Antibody Variants Against an ADF-H Domain-Containing Protein

The target is an ADF-H domain-containing protein from Dinophyceae.

Target sequence: MASGGGAADGGLFRRDGGVKVSSGLDVSDPGIAEAWAKVRTDSDAETWMLLEYEGKSKLKVRASGAGGAEELLASITDDQILFGGLRTKAGKFICLMCMGEDAGAMARGRAAAHKNAAVNALDGTIGEVCGKNKEEFSENLAKVEF

Starting antibody Fv, numbered sequentially along each chain: VH: QVQLQESGPGLVKPSETLSLTCTVSGFSVSDYEVHWVRQAPGKGLEWLGVIFISGVTKYNTPFTSRLTISVDTSKNQFSLKLSSVTAADTAVYYCARFDRVSLDHWGQGTLVTVSS VL: EIVLTQSPDFQSVTPKEKVTITCRASQSVGKFLHWYQQKPDQSPKLLIKHATTLQSGIPSRFSGSGSGTDFTLTINSLEAEDAATYYCQQMNRLPFTFGQGTKLEIK

Backbone model:
């Protein structure tokens, strides 16, 4: 059974703790769950993480940190599609999606199909920060304190 | 060895449906997108559409109502159907594999002539 | 839709000379510009990908340069086998588009 809009893929129960889902996106790298567990932990200094593609159908951890938006944005380039998550100062979890302007139409098309699986891999997120390029992403990220 | 080969009828009557297959070997259809491109005799290359690994398709604007691209993973085959053809659809039709950035392997092409 | 305009449409060239073909995009395509060679009765063959990267197996006399809107394919010492039609293609925005082609003939 699908969770949230657009994730209905043939009646499979979907809890994405590293198990590949029907969209074809592989989120099984244990580093993802490990990094997200740190970001979810209120006492941990790390408040954000980013995921990048390994090939066309797999995500891996790109970076994580405790240095806020400036540190996070320094890890972003416009030639990639990036997913991620953060913990706000209020203790809420937000998913991230930055559609690099120079990633090309094929990468953006694959990423659109993967969005729900990527979000579901980051348990407990209740909102999102998205951008069609680094500039828009940065503007939207600035609205969130973490 | 990566190989793509187009096949189908060489002659199609106007108003009918042009139907082609692209049989691939040397790679898994679940790992690579395939694009369709055509070339009218003596003319340039025209992109028709793509099927993403997810199964989502995107078509060039003039073809959105007439074109269907599909994949049969059990047969390692991609298919193209173009409905309501006219003489303007006479062309050599190619399938081509998308690697990471570009179309790195092309089939040999198959000529389809639309004639009464 | 991004229009790619190649120049020249046709060029008659002498072996061993340097040949330059340009491709201009109507809007930026970043580095998602590729070059193909097509000989008579053959399918297109990838020469240069991502504006500047030589495809494996392509002779080093071929090179590509540019980004954004202005791109160049260079053949540094033309050989007779290079007589063909050359196409640029952008893959930055759907729908993907090709230039109109540049035909090179040997004098």
């Amino acid at each position: 059974m699908a969770s949230g809009g657009g994730a209905a893929d043939g009646g499979l129960f979907r809890r994405d703790g590293g198990v590949k889902v029907s969209s074809g996106l592989d989120v099984s790298d244990p580093g993802i769950a490990e990094a997200w567990a740190k970001v979810r932990t209120d006492s941990d200094a790390e408040t954000w993480m980013l995921l990048e593609y390994e090939g066309k159908s797999k995500l891996k951890v790109r970076a994580s940190g405790a240095g806020g938006a400036e540190e996070l944005l320094a890890s972003i380039t416009d030639d990639q599609i990036l997913f991620g998550g953060l913990r706000t100062k209020a203790g809420k979890f937000i998913c991230l999606m930055c559609m690099g302007e120079d990633a090309g139409a094929m990468a953006r098309g694959r990423a659109a199909a993967h969005k729900n699986a990527a979000v579901n891999a980051l348990d407990g997120t209740i909102g999102e920060v998205c951008g069609k390029n680094k500039e828009e992403f940065s503007e939207n990220l600035a609205k969130v304190e973490f | 060895q990566v190989q793509l080969q187009e096949s189908g009828p060489g002659l199609v009557k106007p108003s009918e449906t042009l139907s082609l297959t692209c049989t691939v070997s040397g790679f898994s259809v679940s790992d690579y997108e395939v694009h369709w491109v055509r070339q009218a005799p003596g003319k340039g290359l025209e992109w028709l559409g793509v099927i993403f690994i997810s199964g989502v398709t995107k078509y060039n604007t003039p073809f959105t109502s007439r074109l269907t691209i599909s994949v049969d993973t059990s047969k390692n085959q991609f298919s193209l159907k173009l409905s309501s053809v006219t003489a303007a659809d006479t062309a050599v039709y190619y399938c081509a594999r998308f690697d990471r950035v570009s179309l790195d392997h092309w089939g040999q092409g198959t000529l389809v002539t639309v004639s009464s | 839709e991004i229009v790619l305009t190649q120049s020249p449409d046709f060029q008659s060239v002498t072996p061993k000379e340097k040949v330059t073909i340009t491709c201009r995009a109507s809007q930026s395509v970043g580095k998602f510009l590729h070059w193909y060679q097509q000989k008579p009765d053959q399918s297109p063959k990838l020469l240069i990908k991502h504006a500047t990267t030589l495809q494996s197996g392509i002779p080093s006399r071929f090179s590509g340069s540019g980004s954004g809107t202005d791109f160049t394919l260079t053949i540094n010492s033309l050989e007779a086998e290079d007589a063909a039609t050359y196409y640029c293609q952008q893959m930055n925005r759907l729908p993907f588009t090709f230039g109109q082609g540049t035909k090179l003939e040997i004098k």

Every structure and binding effect described here is predicted by computation rather than measured.

1. Problem: Heavy-chain E33A: keep or toss, binding-wise? Solution: Toss; predicted binding worsens greatly. In the starting design, heavy-chain Glu33 forms salt bridges with target Lys56 and Arg110 and rests against target Met106. With alanine, the antibody cannot be placed reliably on the target. Losing the negative charge between those basic residues is a likely cause.

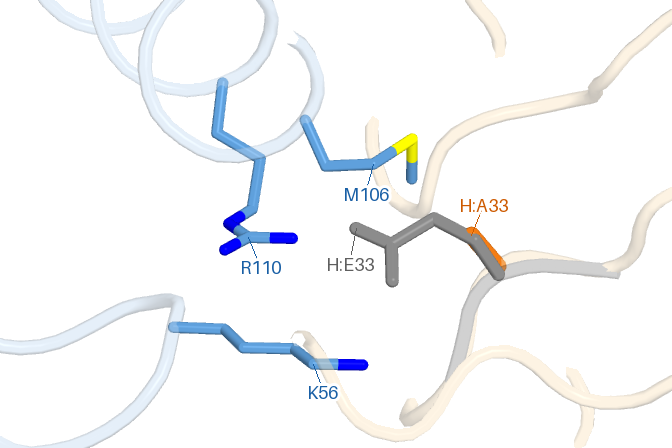
Heavy-chain E33A is overlaid on the earlier pose, with the old side chain gray, the new one orange, and target Lys56, Met106 and Arg110 blue. Here and below, any dashes link polar atoms that lie close in one sampled model; the discussion ignores those that don't recur across predictions.

2. Problem: Is it correct to say that heavy-chain E33D outperforms the running best in binding the target? Solution: No; it is predicted to underperform badly. Aspartate keeps the charge but is one carbon shorter, and no dependable binding geometry emerges. The salt bridges to target Lys56 and Arg110 probably need glutamate's reach as well as its charge.

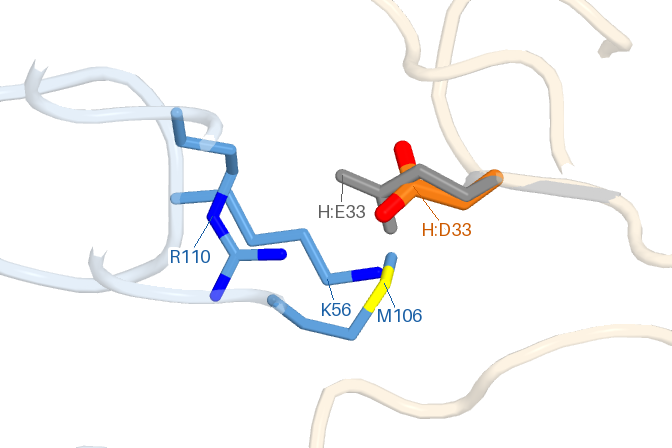
Heavy-chain E33D is overlaid on the earlier pose beside target Lys56, Met106 and Arg110.

3. Problem: Does the candidate with heavy-chain I53Y and D99Q bind more tightly than the running best? Solution: No; predicted binding is weaker. Heavy-chain Ile53 only grazes target Lys56, while heavy-chain Asp99 hydrogen-bonds to that lysine through its backbone. The new contacts are uncertain, and the added bulk cannot be judged apart from the lost charge.

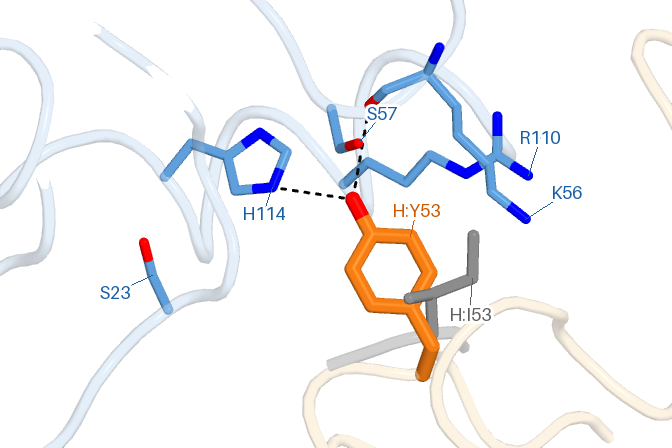
Heavy-chain I53Y appears with target Lys56, Ser57 and Arg110.

4. Problem: With light-chain N92T, would the binder hold the target more firmly? Solution: No, less firmly, by prediction. Like asparagine, threonine uses its backbone to hydrogen-bond with target Arg108 and the backbone of target Ala105. The antibody shifts position, but these unchanged bonds do not explain the loss.

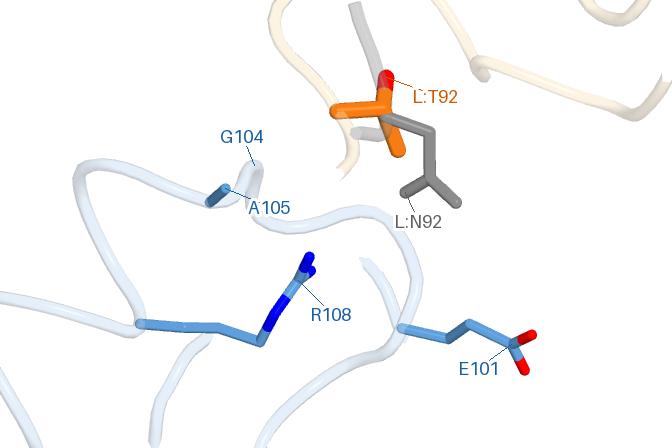
Light-chain N92T appears with target Glu101, Gly104, Ala105 and Arg108.

5. Problem: Are light-chain F32N, M91S and N92F together an upgrade for binding? Solution: Yes, a predicted upgrade, and this candidate becomes the running best. The antibody resettles, and light-chain position 32 trades packing against target Asp102, Ala103 and Gly104 for a hydrogen bond to the Asp102 backbone. Light-chain Ser91 bonds backbone to backbone with target Ala105, which methionine only brushed. Light-chain Phe92 keeps its bond to target Ala105, loses that to Arg108 and leans on Asp102. Light-chain Leu94 replaces light-chain Phe96 against target Ala105. Better pairing with the target's backbone may help, but no single swap can take the credit.

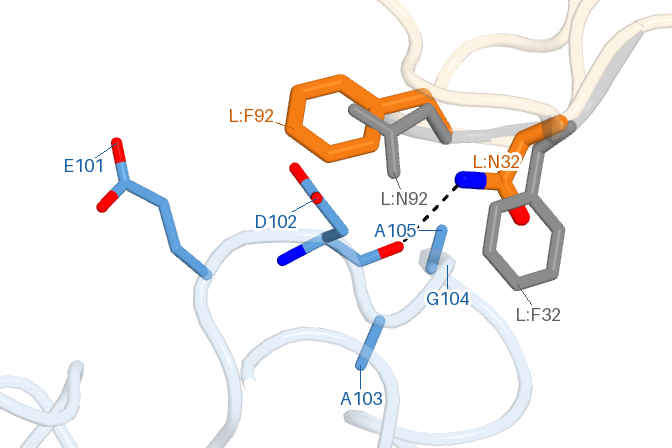
Light-chain N92F and F32N appear by target Glu101 through Ala105, with the old binder overlaid on the new pose.

6. Problem: Is the candidate with heavy-chain E33S and light-chain N32Y worse at binding than the running best? Solution: Yes, far worse in the prediction. It gives up the glutamate that pairs with target Lys56 and Arg110 and the asparagine that bonds to target Asp102, and its placement is unreliable. Candidates 1 and 2 suggest that losing the glutamate could suffice.

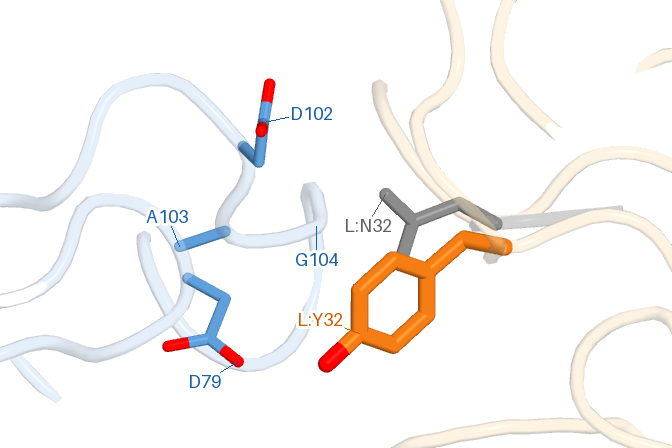
Light-chain N32Y is overlaid on the earlier pose near target Asp102, Ala103 and Gly104.

7. Problem: Heavy-chain I53R with V101K: keep or toss? Solution: Toss; computed binding worsens sharply. In the running best, the heavy-chain Ile53 backbone bonds to target Lys20, and heavy-chain Val101 makes no lasting contact. The candidate yields no trustworthy complex, perhaps because its added positive charges suit a surface bearing lysine and arginine poorly.

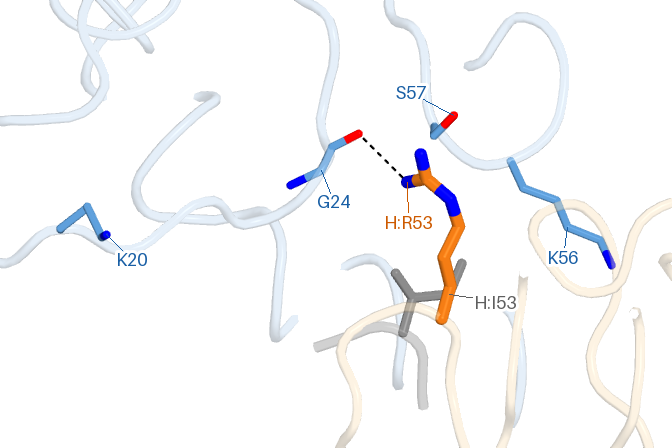
Heavy-chain I53R appears with target Lys20, Gly24, Lys56 and Ser57.

8. Problem: Is it correct to say that heavy-chain R100K outperforms the running best? Solution: Yes; it is predicted to bind better and is carried forward. Arginine lies against target Gly55, whereas lysine keeps the charge and only skims target Lys56 and Arg110. These contacts leave the gain unexplained.

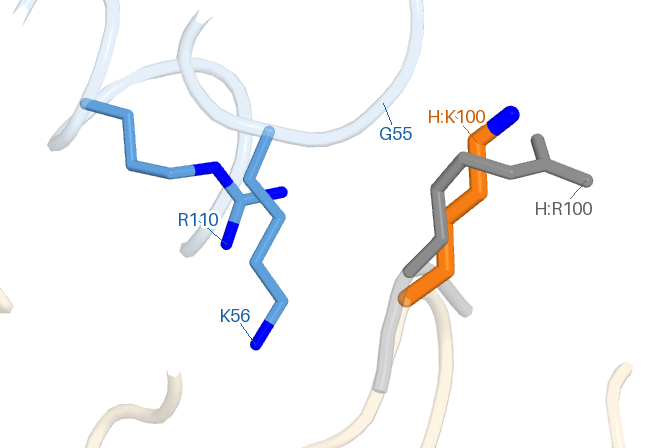
Heavy-chain R100K appears with target Gly55, Lys56 and Arg110.

9. Problem: Does the candidate with heavy-chain Y59D and light-chain S91G bind more tightly? Solution: No, predicted binding is essentially unchanged, and the running best stands. Heavy-chain position 59 has no stable contact either way. Light-chain Gly91 retains the backbone bond to target Ala105, which needs no side chain. As the antibody shifts, heavy-chain Ile53 takes over from heavy-chain Asp31 in contacting target Lys56, and light-chain Lys31 from light-chain Phe92 at target Asp102. These exchanges may cancel out.

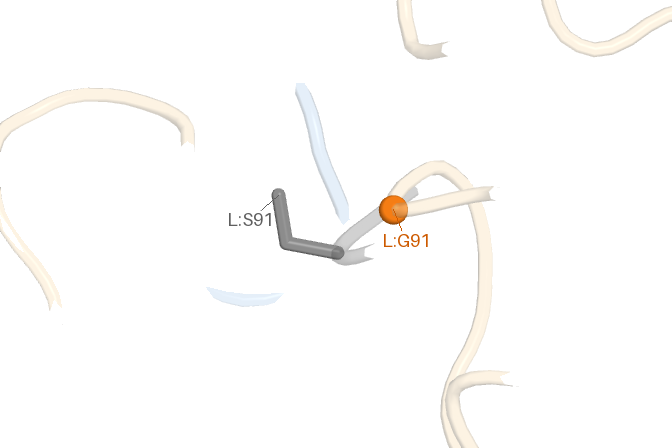
Light-chain S91G appears with no target residue near enough to draw.

10. Problem: With heavy-chain F98V, would the binder hold on more firmly? Solution: No, the modelled hold is about as firm as before, so phenylalanine stays. Valine still presses against target Met106 but loses the backbone bond to target Lys56, and heavy-chain Val50 loses its packing on that methionine. New backbone bonds, from heavy-chain Lys100 to target Arg110 and light-chain Phe92 to target Arg108, may compensate.

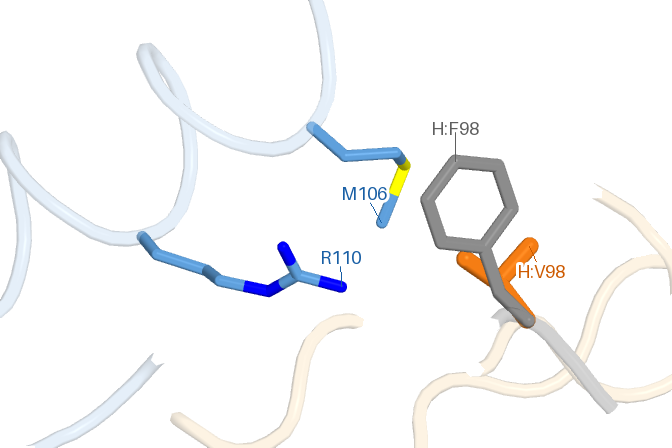
Heavy-chain F98V appears with target Met106 and Arg110.

11. Problem: Is light-chain F92N an upgrade over the running best? Solution: Yes, it is a predicted upgrade and is kept. The restored asparagine gives up packing against target Asp102, retains the Ala105 bond, regains the Arg108 bond, and adds hydrogen bonds to the backbone of target Glu101 and Gly104. An amide can pair with backbone groups as a phenyl ring cannot, so candidate 5 may have improved despite its phenylalanine.

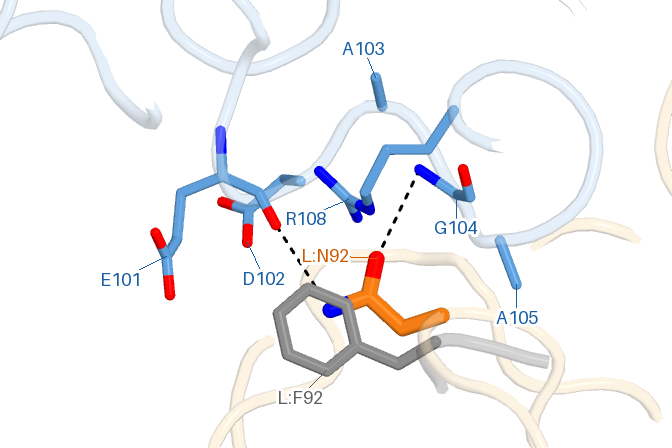
Light-chain F92N appears with target Glu101 through Ala105 and Arg108.

12. Problem: Is light-chain N32K worse at binding than the running best? Solution: Yes, it is predicted to be far worse. Asparagine bonds to the backbone of target Asp102, while lysine leaves the binding geometry unresolved. Although the target loop is acidic, a compact fit against its backbone seems to matter more than an opposite charge.

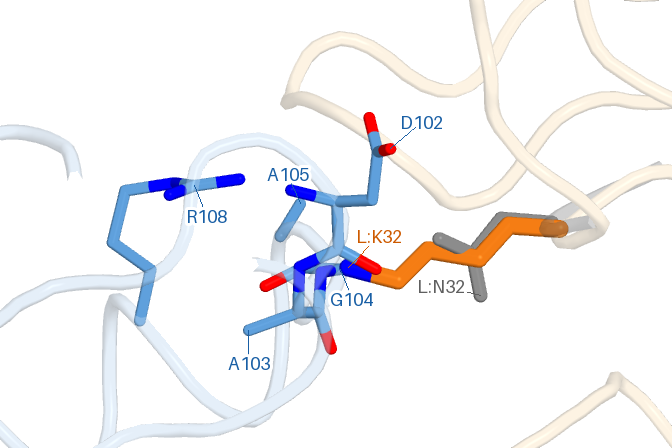
Light-chain N32K is overlaid on the earlier pose near target Asp102, Gly104 and Arg108.

13. Problem: Heavy-chain F52V with light-chain N92T and L94V: keep or toss? Solution: Toss; predicted binding falls steeply, with no reliable placement. In the running best, heavy-chain Phe52 covers target Met106, Gly109 and Arg110, light-chain Leu94 meets target Ala105, and light-chain Asn92 supplies hydrogen bonds. The smaller valines may leave gaps against the helix, but threonine already hurts in candidate 4, so the blame cannot be apportioned.

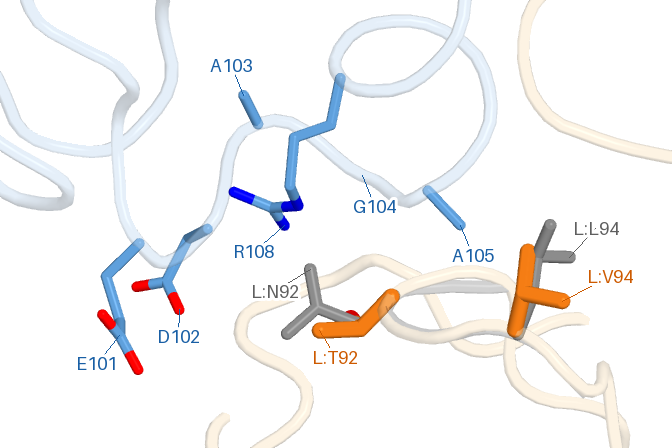
Light-chain N92T and L94V are overlaid on the earlier pose near target Glu101 through Ala105 and Arg108.

14. Problem: Is it correct to say that light-chain F96Y outperforms the running best? Solution: No; it is predicted to underperform by a wide margin. Phenylalanine sits against target Met106, and tyrosine gives no convincing complex. Its added hydroxyl may be too bulky or too polar for this nonpolar pocket.

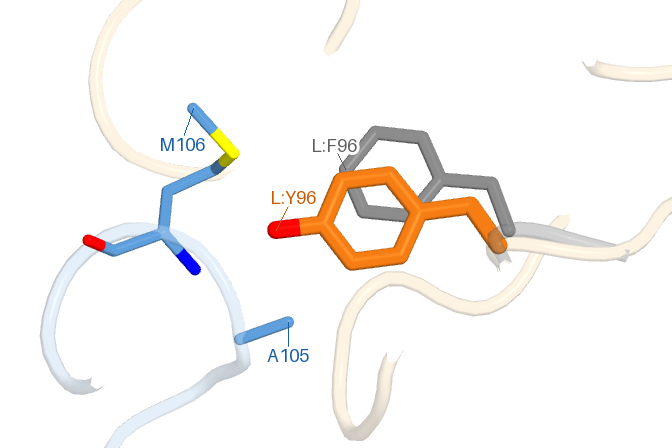
Light-chain F96Y is overlaid on the earlier pose beside target Ala105 and Met106.

15. Problem: Does the candidate with heavy-chain Y32F and V34L bind more tightly? Solution: Yes, it is predicted to, and it becomes the running best. Before and after, heavy-chain position 32 only grazes target Lys56, and position 34 makes no lasting contact. The antibody shifts, losing the heavy-chain Asp31 bond to target Lys56 and heavy-chain Phe52 packing against target Arg110. The contacts do not explain the gain, though the swaps flank heavy-chain Glu33 and might adjust its loop.

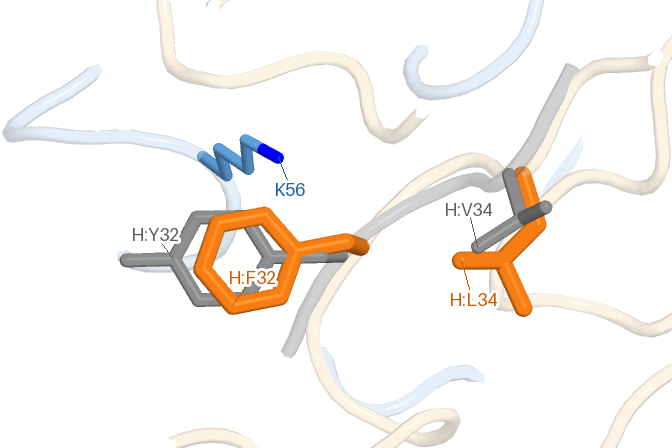
Heavy-chain Y32F and V34L appear by target Lys56, with the old binder overlaid on the new pose.

Candidate 15 is the best overall, with a confidently modelled interface and far better predicted binding than the start. It carries heavy-chain Y32F, V34L and R100K and light-chain F32N and M91S.

Final sequence: VH: QVQLQESGPGLVKPSETLSLTCTVSGFSVSDFELHWVRQAPGKGLEWLGVIFISGVTKYNTPFTSRLTISVDTSKNQFSLKLSSVTAADTAVYYCARFDKVSLDHWGQGTLVTVSS VL: EIVLTQSPDFQSVTPKEKVTITCRASQSVGKNLHWYQQKPDQSPKLLIKHATTLQSGIPSRFSGSGSGTDFTLTINSLEAEDAATYYCQQSNRLPFTFGQGTKLEIK

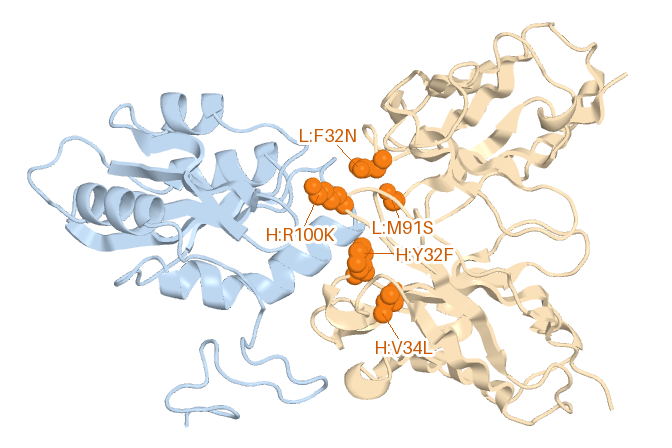
The final complex shows the target in pale blue and the binder in pale orange, with side chains that differ from the start as orange spheres.

The predictions favor glutamate at heavy-chain position 33, reaching target Lys56 and Arg110. They favor a largely nonpolar pocket around target Met106, lined by heavy-chain His35, Val50, Phe52 and Phe98 (where valine is tolerated) and light-chain Phe96, with light-chain Leu94 against target Ala105. Along the target backbone from Glu101 to Ala105, they favor asparagines at light-chain positions 32 and 92, with a small residue at 91.

They disfavor shortening or neutralizing heavy-chain Glu33 and, in the light chain, lysine at 32, threonine or phenylalanine at 92, and tyrosine at 96. Shrinking heavy-chain Phe52, enlarging heavy-chain Ile53 and adding positive charge to the heavy-chain loops also look unfavorable, though that evidence comes only from combined swaps.